Study Guide: Nanobody Mutations Against a Phage Tail Assembly Chaperone

Target, phage tail assembly chaperone protein (E, or 41 or 14) from Aquificae: MEYQLIEPFEYEGQKVEKCTIKKTQVKVIDRIKAKTEAKSVFGTEEGDGFLLCLINRLCDFGVKIPSLELAEKLSAEDLDNIAMKVMGIDEDFLQYLAKNSDNSQK
Starting binder, a nanobody numbered sequentially along the chain: QVQLVESGGGLVQAGGSLRLSCAVSGRIEENAFVGWFRQAPGKEREFVATILWSLALPLYADSVKGRFTISRDTAKNMVFLQMNSLKIEDTALYYCAVIFLFYDPFGDPGSARLYWGQGTQVTVSS

Predicted starting complex, target first:
């Protein structure tokens, strides 16, 4: 699955204009590794740092970019759009939740 | 522990507008979604709109696209649903919910935990 960047950027003389989402199903190990990296690089396991590390693991930008450098170059809008695609959130999943989630948390 | 209280429901004529509010008490985790679901009498509950709390990324059901707008206010810990061009078929009990995806034991996108509000009634008359 390909995503075209709204704001392309340059890294080490190469223009990054798109990314390819390599995985359509995020595994628990992917999240664990992204959280570990985010804590090491950004000091937190949550938020933009986590999402950035997750997408950098699951997407191919055509060149290997360290997560700190990617955070400095990737636009916030592109991060958001890629994160939604990687998380696999769509209307069908949410309609499934609407029908199949119980209210036991009451 | 998260508690949700919806408000803003009521009776409105078709073509009219209404704004729903959801006050969340407690911590909303960064990767949580907060959204709106609805259930009409005798029908299954359905998804309406959701917003990723940390990044304000919205997603809408096709039936409401272009008519409804979801937004959130992190300072007030609130989520809003602006409903325009209301139709009789929009009549339902509207629930606010918090949705957690990445902190379920298995972390699969098909696995989620939801916390529900009590609902606010929206009735659209002709």
């Amino acid at each position: 699955m390909e995503y075209q960047l709204i704001e392309p950027f340059e890294y080490e003389g190469q223009k990054v204009e798109k990314c390819t989402i390599k995985k359509t199903q995020v595994k628990v190990i992917d999240r664990i590794k992204a959280k570990t990296e985010a804590k090491s690089v950004f000091g937190t396991e949550e938020g933009d740092g986590f999402l950035l590390c997750l997408i950098n693991r699951l997407c191919d930008f055509g060149v290997k970019i360290p997560s700190l450098e990617l955070a400095e170059k990737l636009s916030a809008e592109d991060l958001d759009n890629i994160a939604m695609k990687v998380m696999g959130i769509d209307e069908d999943f949410l309609q499934y939740l609407a029908k199949n989630s119980d209210n036991s948390q009451k | 522990q998260v508690q949700l209280v919806e408000s803003g429901g009521g009776l409105v004529q078709a073509g009219g507008s209404l704004r729903l509010s959801c006050a969340v008490s407690g911590r909303i985790e960064e990767n949580a979604f907060v959204g709106w679901f609805r259930q009409a009498p005798g029908k299954e509950r359905e998804f309406v709109a959701t917003i990723l709390w940390s990044l304000a990324l919205p997603l809408y059901a096709d039936s409401v696209k272009g008519r409804f707008t979801i937004s959130r206010d992190t300072a007030k810990n609130m989520v809003f649903l602006q409903m325009n061009s209301l139709k009789i078929e929009d009549t339902a009990l509207y629930y606010c919910a918090v949705i957690f995806l990445f902190y379920d034991p298995f972390g699969d996108p098909g696995s989620a935990r939801l916390y529900w509000g009590q609902g606010t009634q929206v009735t659209v008359s002709s």
Every structure and every binding outcome below is computed rather than measured, so read each one as a prediction.

1. Q: Is the L57V + G110P mutant, with one change in CDR2 and one in CDR3, predicted to be the better binder here?
A: Yes, it is predicted better, and both mutations carry forward as the new incumbent. Leu57 packs against the target's Asp80 and Met84; Val57 keeps both and adds Leu51. Gly110 only grazes Phe93, whereas Pro110 packs against Gly88. The pose shifts, binder Glu30 gains a salt bridge with target Arg31, and binder Arg45 loses a hydrogen bond to Asn103. The extra packing and the new charge pair plausibly help, but the two mutations are not separated.

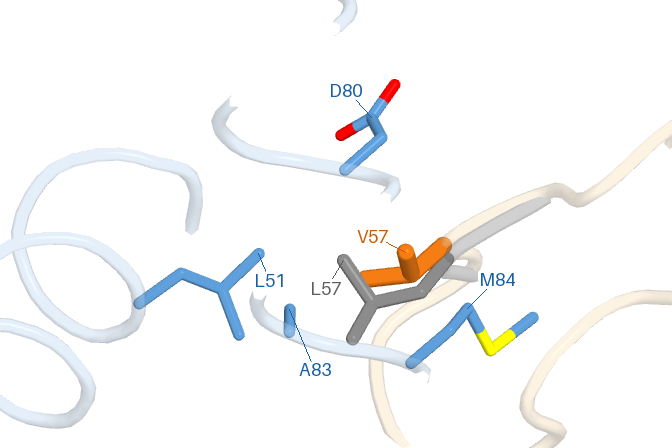
Close-up of L57V, old binder laid onto the new pose, with the old side chain gray, the new one orange and target residues Leu51, Asp80, Ala83 and Met84 blue. The close-ups each come from a single predicted structure, whose polar contacts are dashed; the text goes by what most predictions agree on, which may be fewer bonds.

2. Q: Does the L114G + Y115F mutant, changed at two neighboring CDR3 positions, outperform the incumbent in predicted binding?
A: No, it is predicted to underperform, so the incumbent stays. Leu114 packs against target Leu97 and Ser101, and Gly114 holds no steady contact. Tyr115 has no steady contact to begin with, and Phe115 only skims Ser104 and Lys106. Binder Ile99 picks up packing on Leu97. A likely reason for the loss is that glycine has no side chain to fill leucine's greasy contact, though Y115F comes along with it.

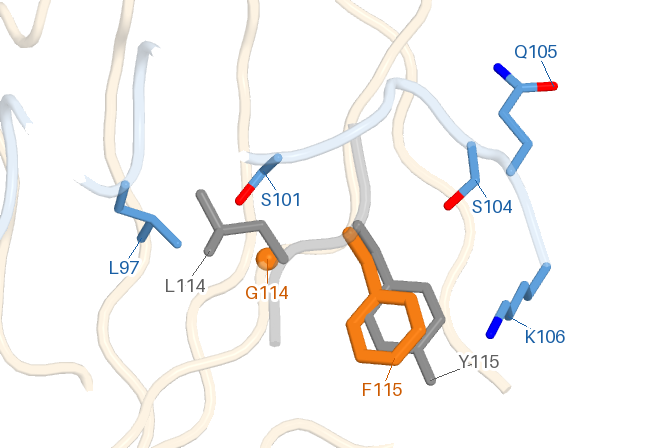
Close-up of L114G + Y115F with target residues Leu97, Ser101, Ser104, Gln105 and Lys106.

3. Q: Is the F33A + Y103D mutant, changed in CDR1 and CDR3, a poorer predicted binder of the target than the incumbent?
A: No, it is predicted to be about equivalent, and the incumbent is kept. Phe33 packs on target Met84, Met87 and Ile89; Ala33 just grazes Ile89. Tyr103 packs on Gln25 and Met87, and its side chain hydrogen-bonds to the Met87 backbone; Asp103 keeps only a faint touch on Val26. Elsewhere, binder Thr50 gains Leu94 and Leu52 gains Met84, while Leu55 loses Leu51. The CDR2 gains may offset the lost aromatic contacts.

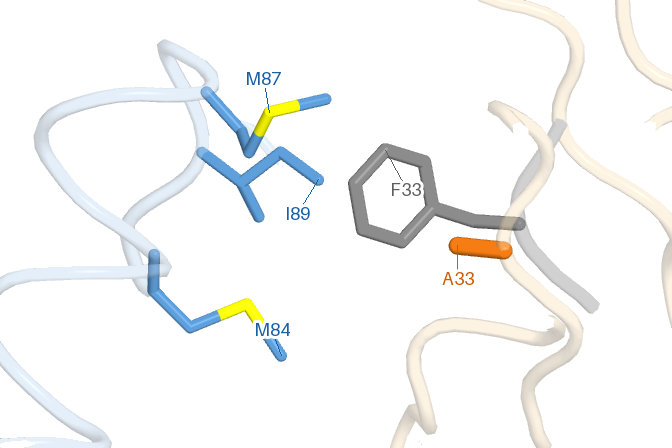
Close-up of F33A with target residues Met84, Met87 and Ile89.

4. Q: Assess whether the F33I + P58V + Y103H mutant, changed in CDR1, CDR2 and CDR3, is likely to gain or lose predicted affinity for the target.
A: It is likely to lose affinity, by prediction, and the incumbent stands. Ile33 keeps Ile89 but gives up Met84 and Met87. Pro58 lightly touches Asp80 and Met84, and Val58 touches only Asp80. His103 merely brushes Met87, without tyrosine's hydrogen bond. The Glu30 salt bridge with target Arg31 also goes, as does Phe47's packing on Gln95. New contacts from Arg45, Thr50 and Ile99 evidently don't compensate. Reduced hydrophobic contact is a reasonable suspect, but no single mutation can be blamed.

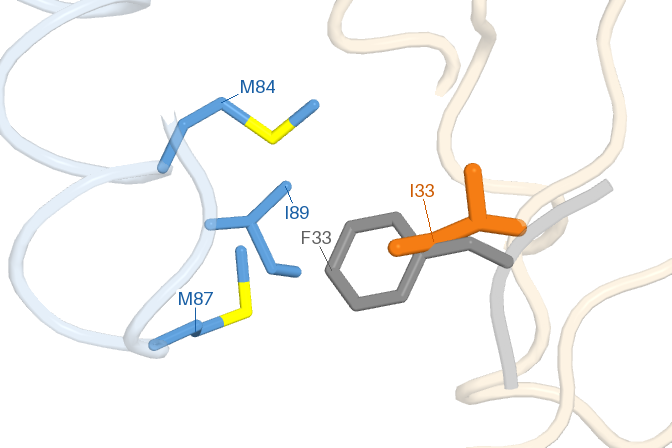
Close-up of F33I with target residues Met84, Met87 and Ile89.

5. Q: Say whether V57L + L59S, both in CDR2, hurts or helps the binder's predicted binding to the target.
A: It hurts, according to the prediction, and the incumbent remains. Leu57 keeps Asp80 and Met84 but drops Leu51. Leu59 packs on Met84, Asp90 and Leu94, while Ser59 only grazes Met84. Binder Glu30 trades its salt bridge with Arg31 for one with Lys35, Phe47 loses Glu91, and Arg45 gains a hydrogen bond to Asn103. Serine is small and polar, so it probably serves this greasy patch poorly; the share due to V57L is unknown.

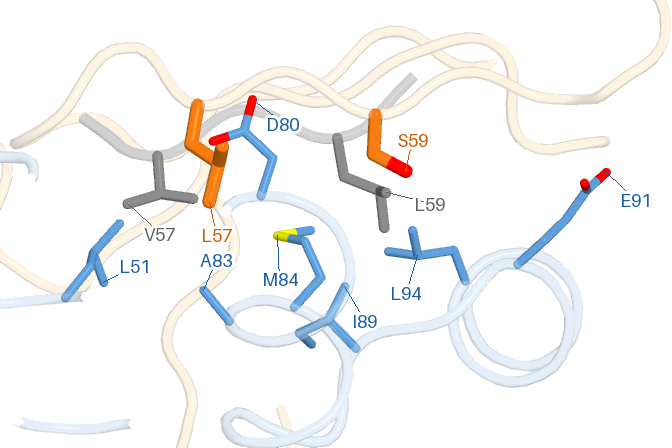
Close-up of V57L + L59S with target residues Leu51, Asp80, Ala83, Met84, Ile89, Glu91 and Leu94.

6. Q: Is the L59F + Y103V + P110E + Y115P mutant, with one CDR2 change and three in CDR3, predicted to be the better binder here?
A: No, it is predicted worse, and the incumbent holds. Phe59 keeps Asp90 and Leu94 and adds Glu91, but leaves Met84. Val103 and Glu110 have no steady contact, so the tyrosine's grip on Gln25 and Met87 and the proline's packing on Gly88 both vanish. Pro115 only skims Ser104. The pose shifts, and contacts from Glu30, Phe47 and Ala112 are lost too. The lost CDR3 packing likely matters, with no way to divide the blame.

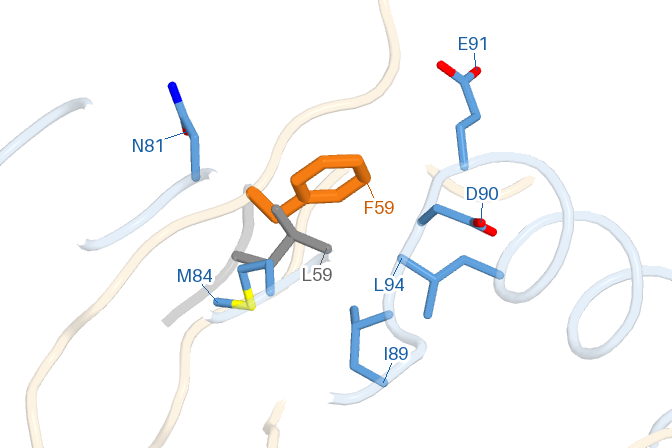
Close-up of L59F with target residues Asn81, Met84, Ile89, Asp90, Glu91 and Leu94.

7. Q: Does the E30Y + Y103R + L114D + Y115R mutant, with one CDR1 change and three in CDR3, outperform the incumbent in predicted binding?
A: No, it is predicted to underperform by a wide margin, and the incumbent stays. In the incumbent, Glu30 pairs with target Arg31, Tyr103 holds Gln25 and Met87, and Leu114 packs on Leu97 and Ser101; Tyr115 has no steady contact. The mutant's placement on the target is too uncertain for its new contacts to be read. One plausible factor is that charged Asp114 suits leucine's hydrophobic contact badly, but four mutations change at once.

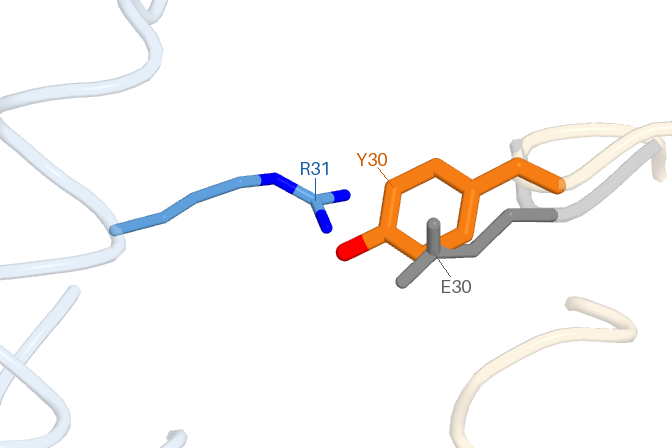
Close-up of E30Y, the mutant laid onto the earlier design's pose, with target residue Arg31.

8. Q: Is the F33A + F106D + S111T + Y115Q mutant, with one CDR1 change and three in CDR3, a poorer predicted binder of the target than the incumbent?
A: No, it is predicted to be a better binder, and all four mutations carry forward. Ala33 again gives up Met84 and Met87 and only grazes Ile89. Positions 106, 111 and 115 have no steady target contact before or after. The visible gains are in CDR2: Thr50 packs on Leu94, Leu52 on Met84 and Val57 on Ala83. Those gains may contribute, but the contacts don't show which mutation matters most.

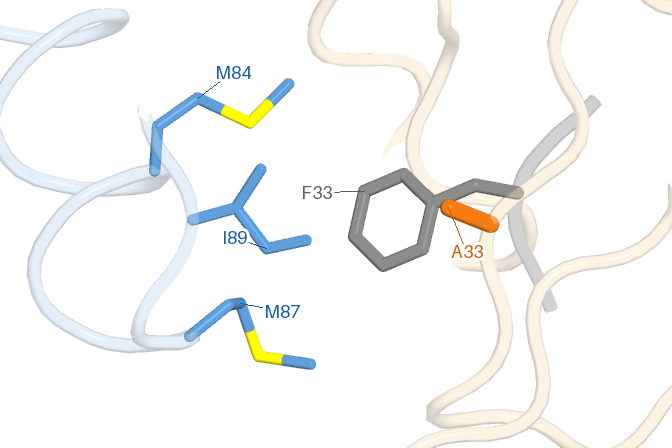
Close-up of F33A with target residues Met84, Met87 and Ile89.

9. Q: Assess whether the L52K + L55E + P58T mutant, changed three times within CDR2, is likely to gain or lose predicted affinity for the target.
A: It is likely to gain affinity, by prediction, and all three mutations join the incumbent. Leu52 packs on Met84 and Met87; Lys52 packs on Met87 and Ile89, though it sits near the like-charged Arg31. Leu55 packs on Phe50, whereas Glu55 forms a salt bridge with Arg31 and packs on Leu51 and Met87. Thr58 keeps proline's light touch on Asp80 and Met84, and Val57 loses Ala83. The opposite charges of Glu55 and Arg31 offer a likely reason, though the mutations are not isolated.

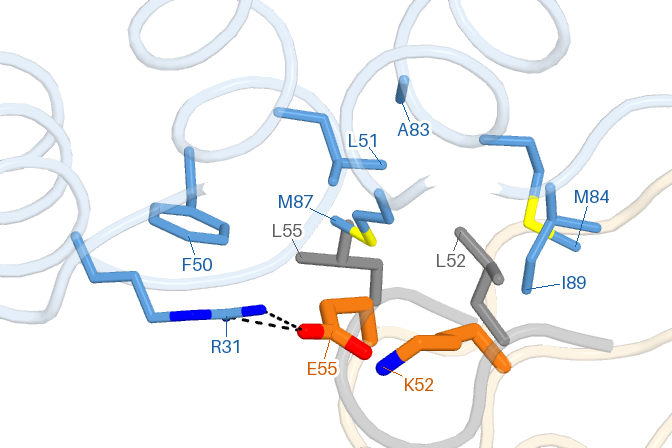
Close-up of L52K + L55E with target residues Arg31, Phe50, Leu51, Ala83, Met84, Met87 and Ile89.

10. Q: Say whether A33P + Y103N, in CDR1 and CDR3, hurts or helps the binder's predicted binding to the target.
A: It hurts, and the predicted loss is large, so the incumbent stays. Ala33 only grazes Ile89, while Tyr103 packs on Met87 and hydrogen-bonds through its side chain to that residue's backbone. The mutant cannot be placed reliably on the target, so contacts for Pro33 and Asn103 can't be judged. Losing the tyrosine's aromatic bulk may contribute, but A33P could matter as much.

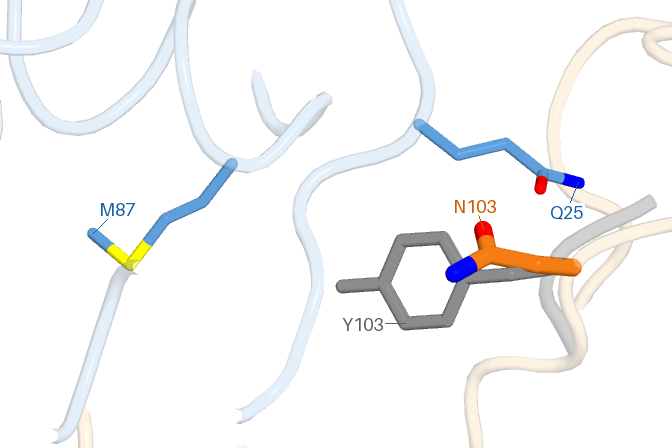
Close-up of Y103N with target residues Gln25 and Met87.

11. Q: Is the V57L + L114V mutant, changed in CDR2 and CDR3, predicted to be the better binder here?
A: No, it is predicted worse, and the incumbent remains. Leu57 keeps Leu51, Asp80 and Met84 and even adds Ala83. Val114 keeps Leu97 and Ser101. Binder Phe37 gains Leu94, Arg45 gains Ala98 and Ile99 gains Leu97. Nothing is visibly lost, so the contacts do not explain this result.

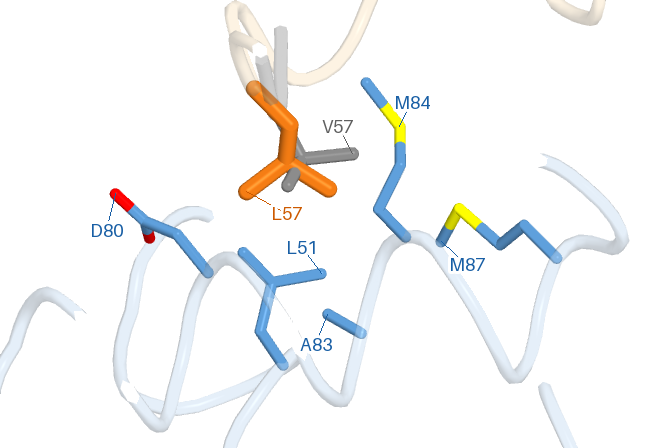
Close-up of V57L with target residues Leu51, Asp80, Ala83, Met84 and Met87.

12. Q: Does the T50M + E55Q + Y103R + P110T mutant, with two changes in CDR2 and two in CDR3, outperform the incumbent in predicted binding?
A: No, it is predicted to underperform badly, and the incumbent stands. Met50 keeps Leu94 and adds Met84. Gln55 swaps the Arg31 salt bridge and its packing on Leu51 and Met87 for Ala76 and Asp80. Arg103 has no steady contact. Thr110 leaves Gly88 for Tyr96, Leu97 and Asn100, with a side-chain hydrogen bond to the Asn100 backbone. The pose shifts, and Lys52 now pairs with Asp80. Uncharged glutamine can't replace glutamate's salt bridge, which is one probable cost among several.

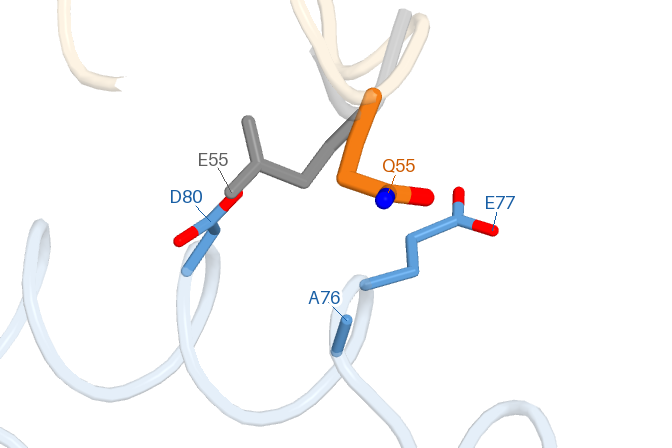
Close-up of E55Q, old binder laid onto the new pose, with target residues Ala76, Glu77 and Asp80.

13. Q: Is the L59I + G107F + P110S mutant, with one CDR2 change and two in CDR3, a poorer predicted binder of the target than the incumbent?
A: Yes, it is predicted to be a far poorer binder, and the incumbent is kept. Ile59 holds Leu94 but loses Met84 and Asp90. Gly107 has no steady contact, and Phe107 only brushes Met87. Ser110 trades packing on Gly88 for a faint touch on Tyr96. The pose shifts, and Lys52 loses Met87 and Ile89. New contacts from Arg45, Asp62 and Pro109 don't rescue it. Thinner hydrophobic packing is a likely contributor, with the mutations unresolved.

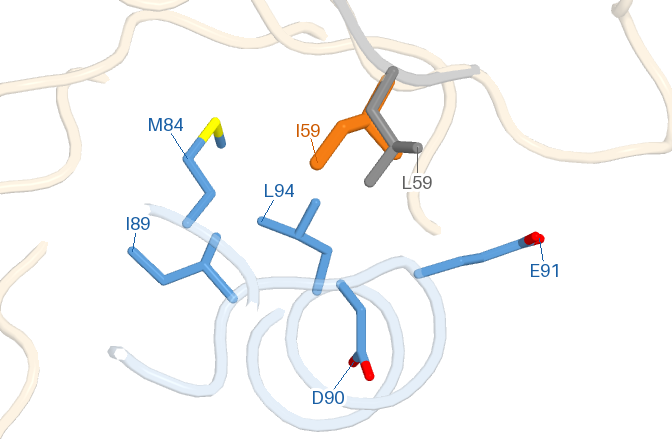
Close-up of L59I, old binder laid onto the new pose, with target residues Met84, Ile89, Asp90, Glu91 and Leu94.

14. Q: Assess whether the A32G + V57L + D108P + L114V mutant, with changes in all three CDRs, is likely to gain or lose predicted affinity for the target.
A: It is likely to lose a great deal of affinity, by prediction, and the incumbent stays. Leu57 and Val114 behave as they do in the V57L + L114V mutant, keeping their contacts and adding Ala83, with the same gains from Phe37, Arg45 and Ile99. Positions 32 and 108 have no steady contact before or after. The predicted loss is larger than for that pair alone, so A32G, D108P or both seem to add harm, but the contacts don't show how.

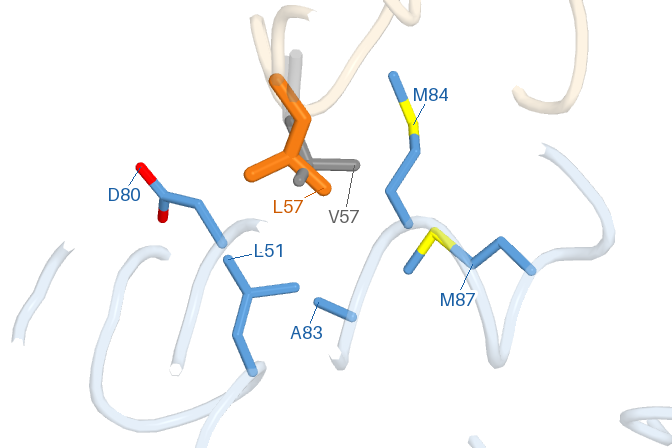
Close-up of V57L with target residues Leu51, Asp80, Ala83, Met84 and Met87.

15. Q: Say whether V57N + Y103V + P110T, with one change in CDR2 and two in CDR3, hurts or helps the binder's predicted binding to the target.
A: It hurts severely, by prediction, and the incumbent remains. Val57 packs on Leu51, Asp80 and Met84, but Asn57 has no steady contact. Val103 packs on Leu51 and gives up tyrosine's contacts with Met87. Thr110 loses Gly88 and only brushes Met87. Polar asparagine is probably a poor stand-in for valine beside Leu51 and Met84, though the other two mutations may share the blame.

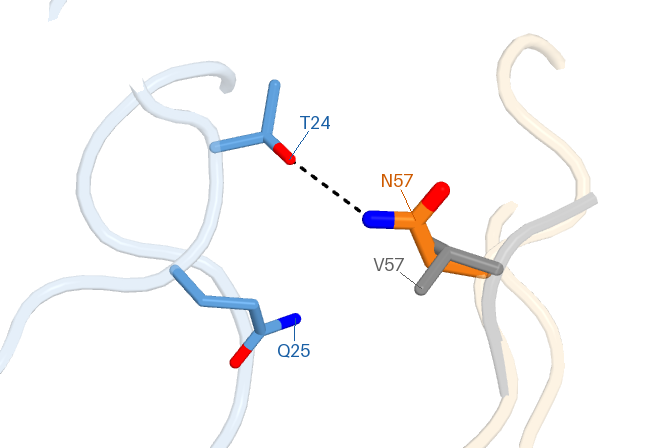
Close-up of V57N, old binder laid onto the new pose, with target residues Thr24 and Gln25.

16. Q: Is the T58D + L59I + A112V + L114V mutant, with two changes in CDR2 and two in CDR3, predicted to be the better binder here?
A: No, it is predicted far worse, and the incumbent holds. Thr58 lightly touches Asp80 and Met84, while Asp58 brings a second negative charge close to Asp80. Ile59, Val112 and Val114 keep the packing of the residues they replace. Phe37, Arg45 and Ile99 gain contacts, and Pro110 loses Gly88. Repulsion between Asp58 and Asp80 is a plausible cost, but it isn't isolated.

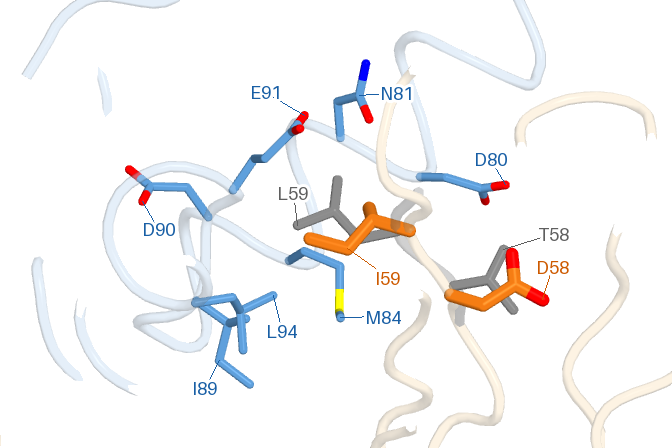
Close-up of L59I + T58D with target residues Asp80, Asn81, Met84, Ile89, Asp90, Glu91 and Leu94.

17. Q: Does the L59I + P110V + L114F mutant, with one change in CDR2 and two in CDR3, outperform the incumbent in predicted binding?
A: No, it is predicted to underperform by a large margin, and the incumbent stays. Leu59 packs on Met84, Asp90 and Leu94, Pro110 on Gly88, and Leu114 on Leu97 and Ser101. All three replacements are hydrophobic, yet the mutant has no dependable placement on the target. Its contacts therefore can't explain the loss.

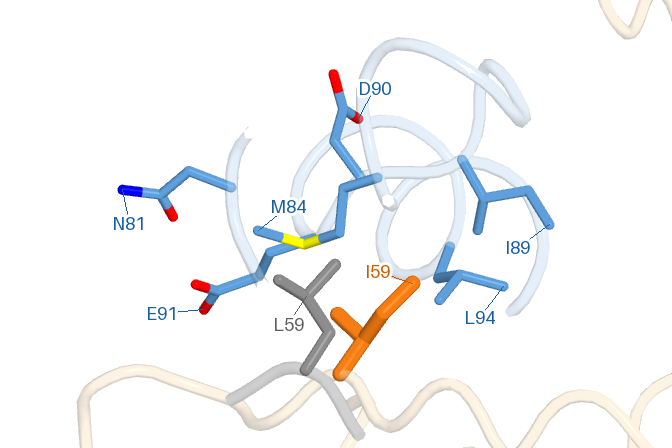
Close-up of L59I with target residues Asn81, Met84, Ile89, Asp90, Glu91 and Leu94.

18. Q: Is the K52Y + V57L + G107N + L114S mutant, with two changes in CDR2 and two in CDR3, a poorer predicted binder of the target than the incumbent?
A: Yes, it is predicted to be a far poorer binder, and the incumbent stands. Tyr52 keeps Met87 but loses Ile89. Leu57 keeps valine's contacts and adds Ala83. Asn107, like Gly107, has no steady contact. Ser114 keeps Leu97 and hydrogen-bonds to Ser101. Phe37, Arg45 and Ile99 gain packing, while Glu55 loses Met87 and Tyr103 loses its hydrogen bond to the Met87 backbone. Small, polar Ser114 may fill the Leu97 contact less well, but the cause stays open.

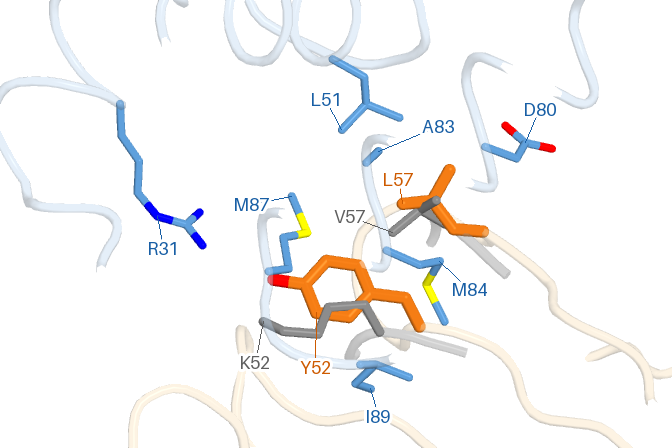
Close-up of V57L + K52Y with target residues Arg31, Leu51, Asp80, Ala83, Met84, Met87 and Ile89.

The best design overall is the L52K + L55E + P58T mutant, which also carries L57V, G110P, F33A, F106D, S111T and Y115Q. It is predicted to bind far better than the starting binder, though its modelled interface is only moderately certain.
Final binder: QVQLVESGGGLVQAGGSLRLSCAVSGRIEENAAVGWFRQAPGKEREFVATIKWSEAVTLYADSVKGRFTISRDTAKNMVFLQMNSLKIEDTALYYCAVIFLFYDPDGDPPTARLQWGQGTQVTVSS

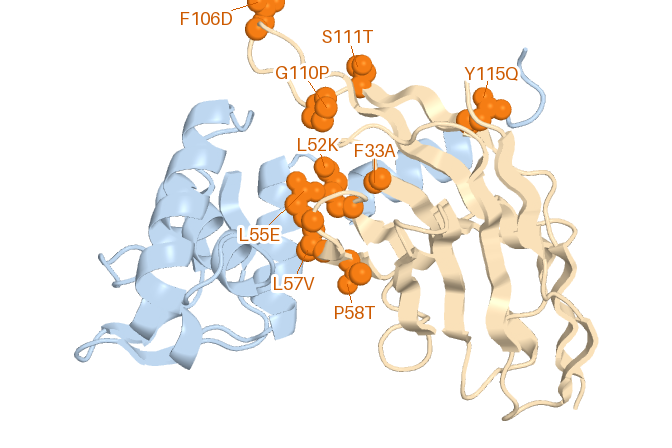
The whole final complex, target pale blue and binder pale orange, with side chains that differ from the start shown as orange spheres.

Q: What does this target want from a binder?
A: The predictions favor hydrophobic side chains over the target's greasy patches: Val57 on Leu51 and Met84, Leu59 on Met84 and Leu94, and Leu114 on Leu97. Every replacement tried for Val57, Leu59 or Leu114 falls in a losing mutant, even where the contacts survive, but always alongside other mutations. Pro110, against Gly88, follows the same pattern. Tyr103 is usually worth keeping for Met87, although Y103D with F33A comes out about even.

Charge should match the neighborhood. Glu55 suits Arg31, and framework Glu44 and Lys65 pair with the target's Lys99 and Glu77, though neither framework residue is tested. Lys52 is favored in company with Glu55 despite lying near Arg31. At position 33, small Ala33 is tolerated and large Phe33 is not essential, while the mutants with isoleucine or proline there lose.

What the predictions advise avoiding is a polar residue at 57 or 59, an acidic one at 58 beside Asp80, and the loss of Glu55's charge. Positions without target contact also deserve care, since A32G and D108P accompany a larger predicted loss that the contacts cannot explain.